# Recognition of the Ribosomal Protein eL13 by a Nanobody

The target was the large ribosomal subunit protein eL13 from the TACK group of archaea.

Target sequence: MSAPVVRSPGQRKFREGRGFSVGELRAAGLTLREAEELGIRVDPRRRTVHSWNVEKLERLKAELAKSRQA

Starting nanobody, numbered sequentially along the chain: QVQLQESGGGTVQPGGSLKLSCSAAPEDLSGIHNMGWFRQAPGQEREFVAGINFILDSPYYADSVKGRFTISRDNAMNAVYLQMNSVKAEDTAVYYCAAARVPYNFRRVEDVDYWGQGTQVTVSS

Modelled complex:
């Protein structure tokens, strides 16, 4: 899995997403309850599992584990 | 250490619009996973308004401002903006830029690591 590819002048737009799918949560090892506790928006209507979304969830878990050790 | 500088506050009529800016220094925000805005009206506790989670690449909002306020970020400028539309008298408050190391969506004052000095927004006829 590579870093995000910049194809334009490096500008990224933020927009409110509909949420992660249940499949993406499952692939990252998160339950719906854990997602709610962390403020993660879940869209139960999405059925796709995108690797970049799973990666974001895995990064969040890794950062959470680091903050708990502090 | 992160220093936050707000700008854009002022007086606006009900139903009007105002845009707040927050710049962060140093330009390297390593370890900061959330930035956003809180506000405090007289006699009230400081409350969450809007945030961006940099891990999830997603904005999030308090229910009271959803649909009216939009948070955005410019990575090149280390800046976060709050576009306030359809403002109401209830939006009158000091608005504080906030940054946090927590990786989850921050919503509570206790989650915030760095605060700006605040900028006054007054909604008045």
């Amino acid at each position: 899995m590579s870093a995000p590819v910049v194809r334009s002048p490096g500008q990224r737009k933020f927009r409110e997403g509909r949420g992660f799918s249940v499949g993406e949560l499952r692939a990252a090892g998160l339950t719906l309850r854990e997602a709610e506790e962390l403020g993660i928006r879940v869209d139960p209507r999405r059925r796709t599992v995108h690797s970049w979304n799973v990666e974001k969830l895995e990064r969040l878990k890794a950062e959470l584990a680091k903050s708990r050790q502090a | 250490q992160v220093q936050l500088q707000e700008s854009g506050g002022g007086t606006v009529q009900p139903g009007g619009s105002l845009k707040l800016s927050c710049s962060a220094a140093p330009e390297d925000l390593s370890g900061i996973h959330n930035m956003g805005w809180f506000r405090q009206a007289p006699g009230q506790e400081r409350e969450f308004v809007a945030g961006i989670n940099f891990i999830l690449d997603s904005p999030y909002y308090a229910d009271s401002v959803k649909g009216r306020f939009t948070i955005s970020r410019d990575n090149a400028m280390n800046a976060v903006y709050l576009q306030m539309n359809s403002v109401k008298a209830e939006d009158t408050a000091v608005y504080y830029c906030a940054a946090a190391r927590v990786p989850y969506n921050f919503r509570r004052v206790e989650d915030v690591d760095y605060w700006g000095q605040g900028t006054q927004v007054t909604v008045s006829s």

Every structure and every binding outcome below was computed, not measured.

1. Trial 1 combined I52V and P59A, both in CDR2. Together they may render the binder, by prediction, about as potent as the incumbent, which was retained. Binder Ile52 packed on target Phe14, and Val52 did the same. Binder Pro59 had only grazed target Arg15 and Glu16, whereas Ala59 packed on Phe14. Valine is slightly smaller than isoleucine but equally hydrophobic, which probably explains why the contact with the aromatic ring survived.

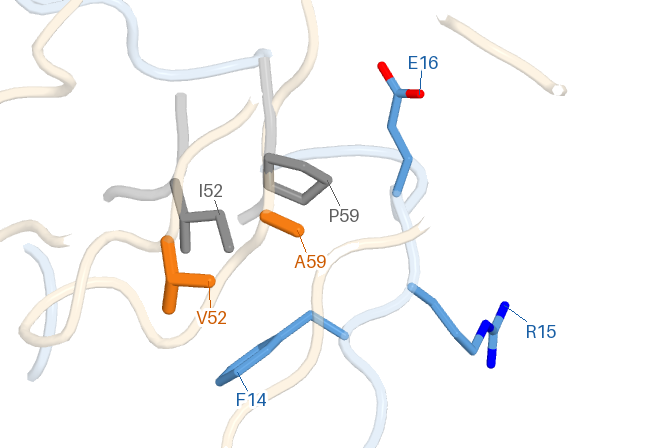
Close-up of I52V and P59A, with the old side chains in gray, the new ones in orange, and target residues Phe14, Arg15 and Glu16 in blue. Throughout, dashed lines are the polar contacts of just the one model drawn; the text follows the consensus of the predictions, so the two can differ.

2. Trial 2 combined L56M and D57V, neighbors in CDR2. All told, the double variant was predicted to bind the target far more weakly, and the incumbent stayed. Binder Leu56 had packed on target Phe20 and Leu60, while binder Asp57 packed on Phe14 and formed a salt bridge with Lys56. The variant's placement was too uncertain for its new contacts to be read. Valine carries no charge and could not have kept the salt bridge, a likely part of the loss, but the share due to L56M is unknown.

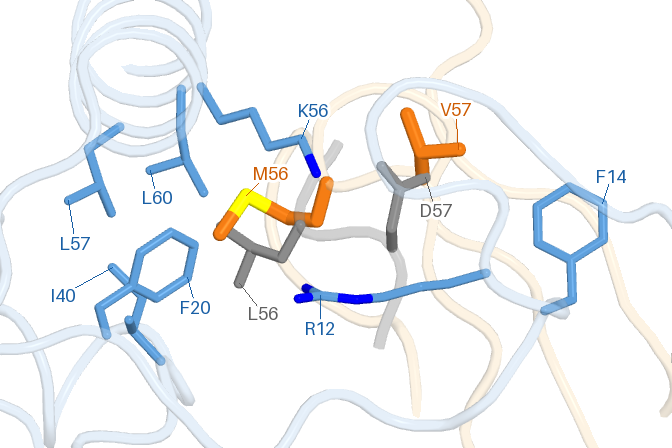
Close-up of L56M and D57V beside target residues Phe14, Phe20, Lys56 and Leu60.

3. Trial 3 tested I55M in CDR2. After this mutation, the binder was expected to show a large loss in affinity relative to the incumbent, which was kept. Ile55 had packed on target Arg59, Leu60 and Glu63, along one face of a helix. No reliable placement was obtained for Met55. Both side chains are hydrophobic, so the difference may lie in shape: isoleucine is compact and branched, methionine long and flexible.

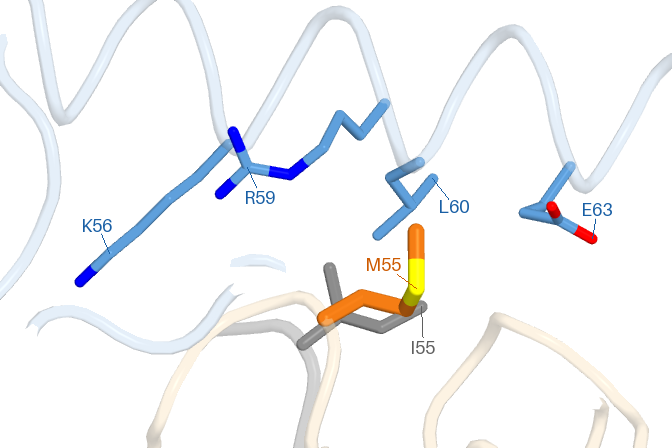
Close-up of I55M beside target residues Lys56, Arg59, Leu60 and Glu63.

4. Trial 4 combined D57E in CDR2 with P103L in CDR3. With both applied, binding to the target was presumably much reduced, and the incumbent was not replaced. Binder Asp57 had its salt bridge with target Lys56, and binder Pro103 packed on Glu63 and Leu64. The model gave no dependable contacts for either new residue. Glutamate keeps the negative charge and leucine is still hydrophobic, so neither charge nor polarity accounts for the result, and the two mutations cannot be separated.

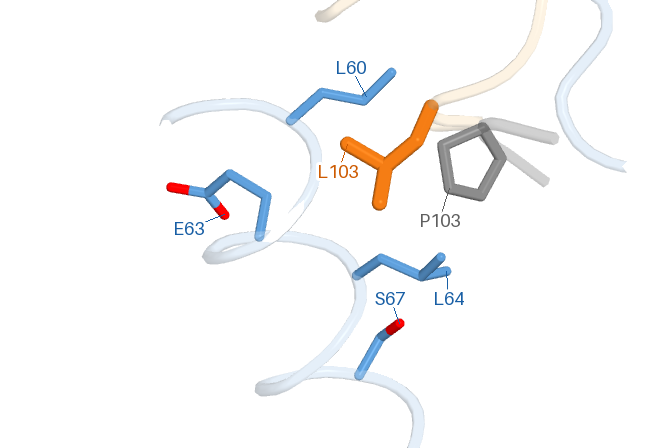
Close-up of P103L beside target residues Leu60, Glu63, Leu64 and Ser67.

5. Trial 5 combined H33R in CDR1 with P59L in CDR2. The variant was set against the incumbent, and its predicted binding was found to be inferior, so the incumbent stood. Binder His33 had hydrogen-bonded to target Glu63 and packed on it; binder Pro59 had only grazed Arg15 and Glu16. The variant could not be placed with confidence. An arginine near Glu63 would seem favorable on charge alone, so the contacts leave the loss unexplained, and either mutation could be responsible.

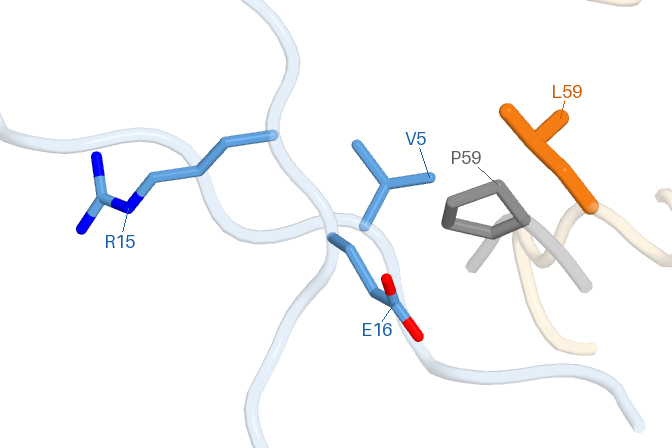
Close-up of P59L beside target residues Val5, Arg15 and Glu16.

6. Trial 6 tested Y104N in CDR3. The mutation may render the binder, according to the model, about as potent as the incumbent, which was left unchanged. Tyr104 had packed on target Leu38 and Leu64, and Asn104 still touched both. The pose shifted, and binder Ile52 lost its contact with target Phe14. Asparagine is smaller and not aromatic, which suggests that this position did not depend on an aromatic ring.

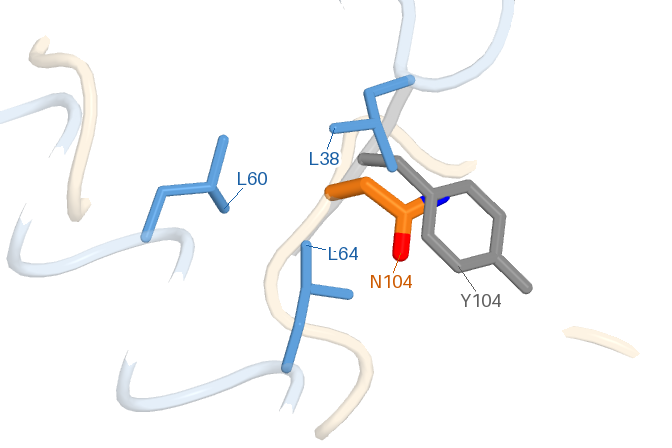
Close-up of Y104N beside target residues Leu38, Leu60 and Leu64.

7. Trial 7 tested L56Y in CDR2. All told, the variant was predicted to bind the target far more weakly, and the incumbent held its place. Leu56 had packed on target Phe20 and Leu60. The contacts of Tyr56 could not be assigned with confidence. Tyrosine is larger than leucine and carries a polar hydroxyl, and either property may be a poor match for a spot where leucine met hydrophobic neighbors.

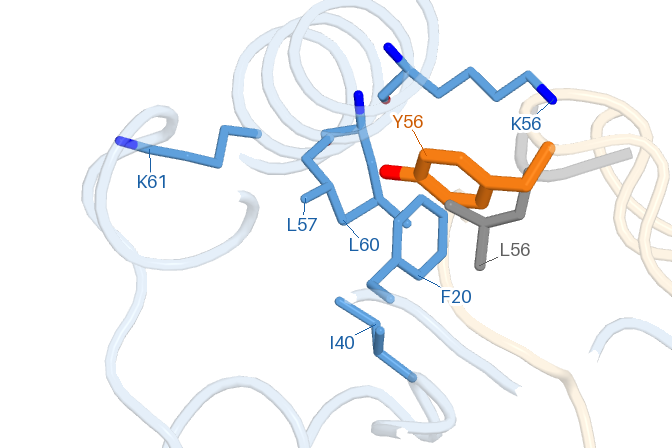
Close-up of L56Y, laid onto the earlier design's pose, beside target residues Phe20, Ile40, Lys56 and Leu60.

8. Trial 8 combined L56F and D57W in CDR2. After these mutations, the binder was expected to show a large loss in affinity relative to the incumbent, which remained in use. The contacts at stake were those of binder Leu56 with target Phe20 and Leu60, and of binder Asp57 with Phe14 and Lys56. Neither replacement settled into a trustworthy position. Both new side chains are bulkier, and tryptophan lacks the charge needed for the salt bridge; these changes may have acted together, and the trial does not divide them.

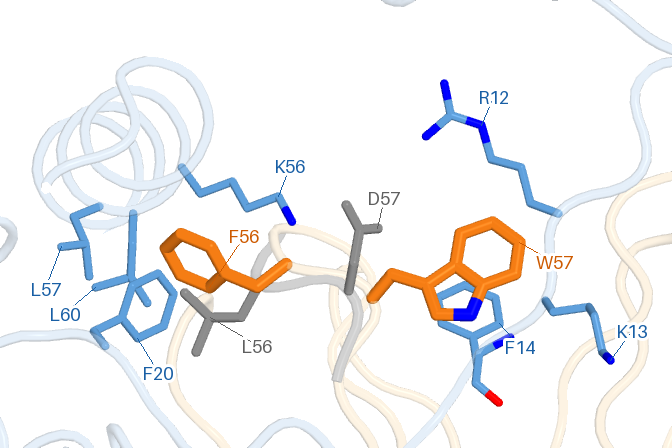
Close-up of L56F and D57W, laid onto the earlier design's pose, beside target residues Phe14, Phe20, Lys56 and Leu60.

9. Trial 9 tested N105V in CDR3. With this mutation applied, binding to the target was presumably enhanced by a large margin, and N105V became the new incumbent. The Asn105 side chain had hydrogen-bonded to the backbone of target Gly39. Val105 gave up that bond but kept the backbone-to-backbone hydrogen bond with Leu38 and the packing on Gly39. Elsewhere, binder Tyr61 gained a hydrogen bond to the backbone of target Phe14, and binder Ile71 and Arg73 gained backbone-to-backbone hydrogen bonds with Phe14 and Arg12. These added contacts probably outweighed the one lost.

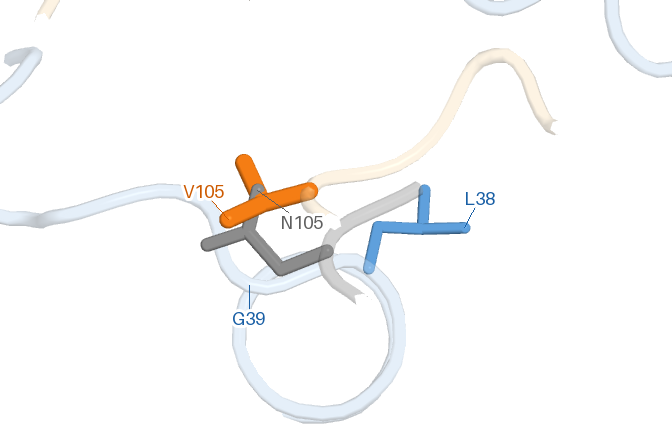
Close-up of N105V beside target residues Leu38 and Gly39.

10. Trial 10 tested Y104E in CDR3, on the N105V background. The variant was set against the incumbent, and its predicted binding was found to be inferior; it was not adopted. Tyr104 now packed on target Leu38 alone, and Glu104 kept that contact. The pose shifted, however: binder Asp57 lost a salt bridge with target Arg12, and binder Tyr61 lost its hydrogen bond to Phe14 and its packing on Glu16. A negative charge beside a leucine is a plausible source of the trouble, since uncharged asparagine had been tolerated here in the starting design.

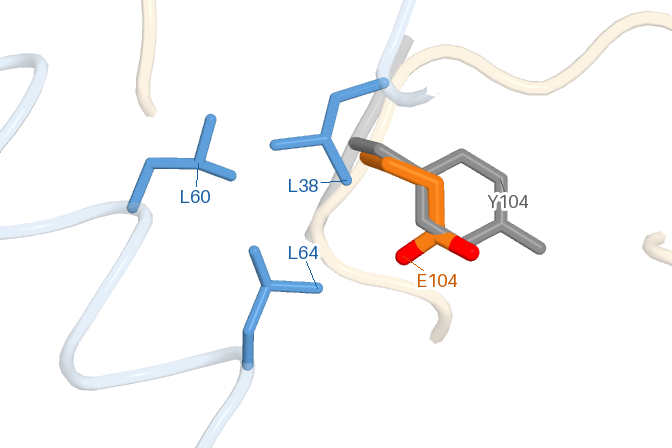
Close-up of Y104E beside target residues Leu38, Leu60 and Leu64.

11. Trial 11 tested V102L in CDR3. The mutation may render the binder, by prediction, much less potent than the incumbent, which was retained. Neither Val102 nor Leu102 had a lasting contact with the target. The pose nevertheless moved: binder Tyr104 gained packing on target Leu64, while Pro59 lost Arg15 and Tyr61 lost both Phe14 and Glu16. The effect was therefore probably indirect, with the larger leucine perhaps disturbing the loop.

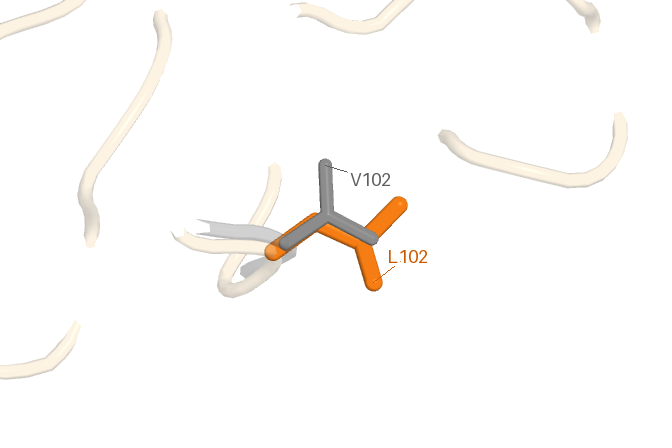
Close-up of V102L, where no target residue is close enough to be drawn.

12. Trial 12 combined D57S in CDR2 with P103D in CDR3. All told, the double variant was predicted to bind the target far more weakly, and the incumbent was kept. Binder Asp57 had been paired with target Arg12, and binder Pro103 had packed on Glu63 and Leu64. No firm contacts could be read for the replacements. Serine cannot form a salt bridge, and Asp103 would bring a negative charge toward negative Glu63; both may have contributed.

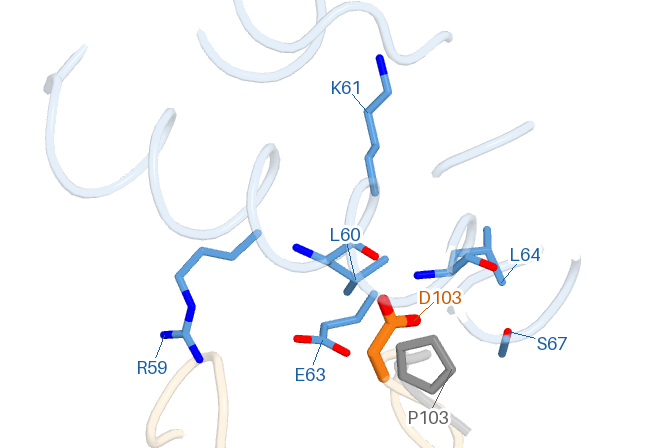
Close-up of P103D, laid onto the earlier design's pose, beside target residues Leu60, Glu63, Leu64 and Ser67.

13. Trial 13 combined S58M in CDR2 with E110S in CDR3. After these mutations, the binder was expected to show a gain in affinity over the incumbent, and the pair was carried forward. Binder Ser58 had barely reached target Phe14, whereas Met58 packed on Arg41. Position 110 had no steady target contact before or after. As the pose shifted, binder Ile52 and Pro59 lost Phe14, and Asp57 lost Arg12. The longer methionine probably offered more surface for packing, but a contribution from E110S cannot be excluded.

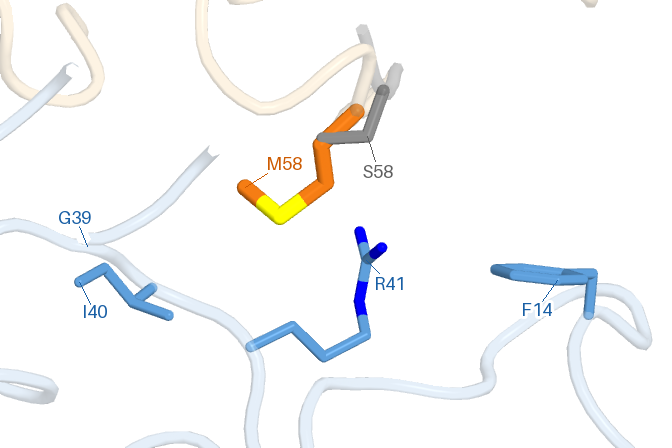
Close-up of S58M beside target residues Phe14, Gly39, Ile40 and Arg41.

14. Trial 14 combined P103R and Y104L, neighbors in CDR3. With both applied, binding to the target was presumably much reduced, and the incumbent stayed. Binder Pro103 had packed on target Glu63 and Leu64, and binder Tyr104 on Leu38. The new contacts could not be modelled with confidence. Arg103 carries a charge opposite to that of Glu63, so simple electrostatics does not explain the loss, nor does the trial show which mutation caused it.

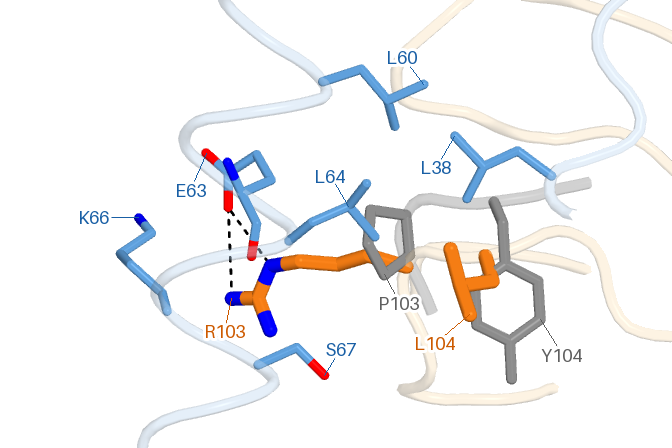
Close-up of P103R and Y104L beside target residues Leu38, Glu63, Leu64 and Lys66.

15. Trial 15 combined L56G in CDR2 with Y104N in CDR3. The variant was set against the incumbent, and its predicted binding was found to be far inferior, so nothing was carried forward. Binder Leu56 had packed on target Phe20, Lys56 and Leu60, and binder Tyr104 on Leu38. The variant had no reliable pose. Glycine has no side chain to fill the place of leucine, a likely cause given that Y104N alone had been tolerated earlier, though on a different background.

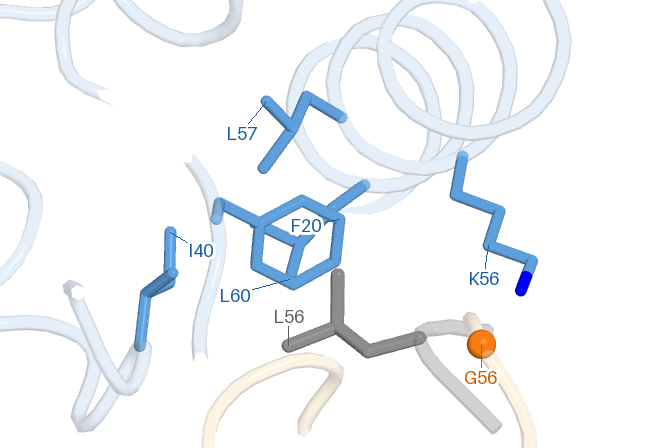
Close-up of L56G, laid onto the earlier design's pose, beside target residues Phe20, Ile40, Lys56 and Leu60.

16. Trial 16 tested F106M in CDR3. The mutation may render the binder, according to the model, more potent than the incumbent, and it was adopted. Neither Phe106 nor Met106 had a steady contact with the target, though the pose shifted. The contacts at this position do not explain the gain; an indirect effect through the loop is possible.

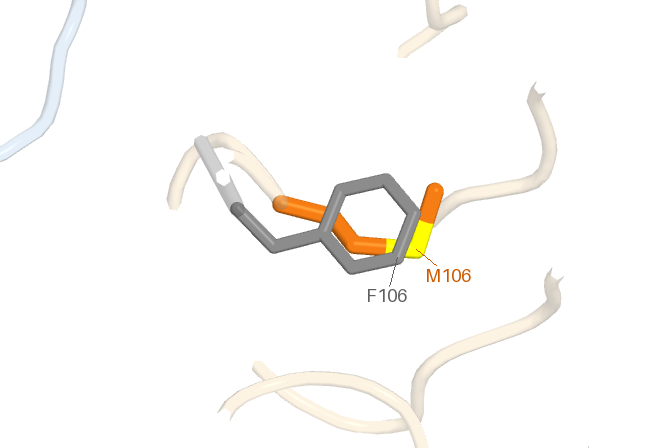
Close-up of F106M, where no target residue is close enough to be drawn.

The best design overall was this last one, carrying S58M, N105V, F106M and E110S, with predicted binding far stronger than that of the start.

Final nanobody: QVQLQESGGGTVQPGGSLKLSCSAAPEDLSGIHNMGWFRQAPGQEREFVAGINFILDMPYYADSVKGRFTISRDNAMNAVYLQMNSVKAEDTAVYYCAAARVPYVMRRVSDVDYWGQGTQVTVSS

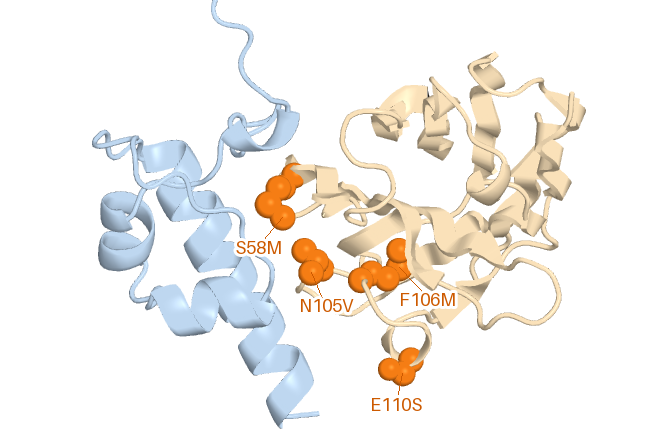
The whole final complex, with the target in pale blue, the binder in pale orange, and the side chains that differ from the start as orange spheres.

**What this target wants from a binder**

The predictions favor a largely hydrophobic CDR2 set against the target's helical face. Isoleucine at binder position 55, over target Arg59, Leu60 and Glu63, should be kept, since even methionine was predicted to fail. Leucine at 56, over Phe20, Ile40, Lys56 and Leu60, is also favored: tyrosine failed alone, while methionine, phenylalanine and glycine failed in company. Methionine at 58 reaches Ile40 and Arg41, although its benefit was never separated from that of E110S.

In CDR3, valine at 105 had the clearest support, packing on Gly39 while the backbone bonded to Leu38. Position 104 tolerated tyrosine or asparagine in the starting design, but a negative charge is best avoided. Proline at 103, against Glu63 and Leu64, is the cautious choice, as every replacement failed, though always alongside another mutation. The same doubt applies to Asp57, whose salt bridges were absent from the final interface. In CDR1, His33 kept its hydrogen bond to Glu63 and is worth retaining; arginine was tried only together with P59L.

Finally, residues without target contacts still deserve care: V102L was predicted to be very harmful, and F106M helpful.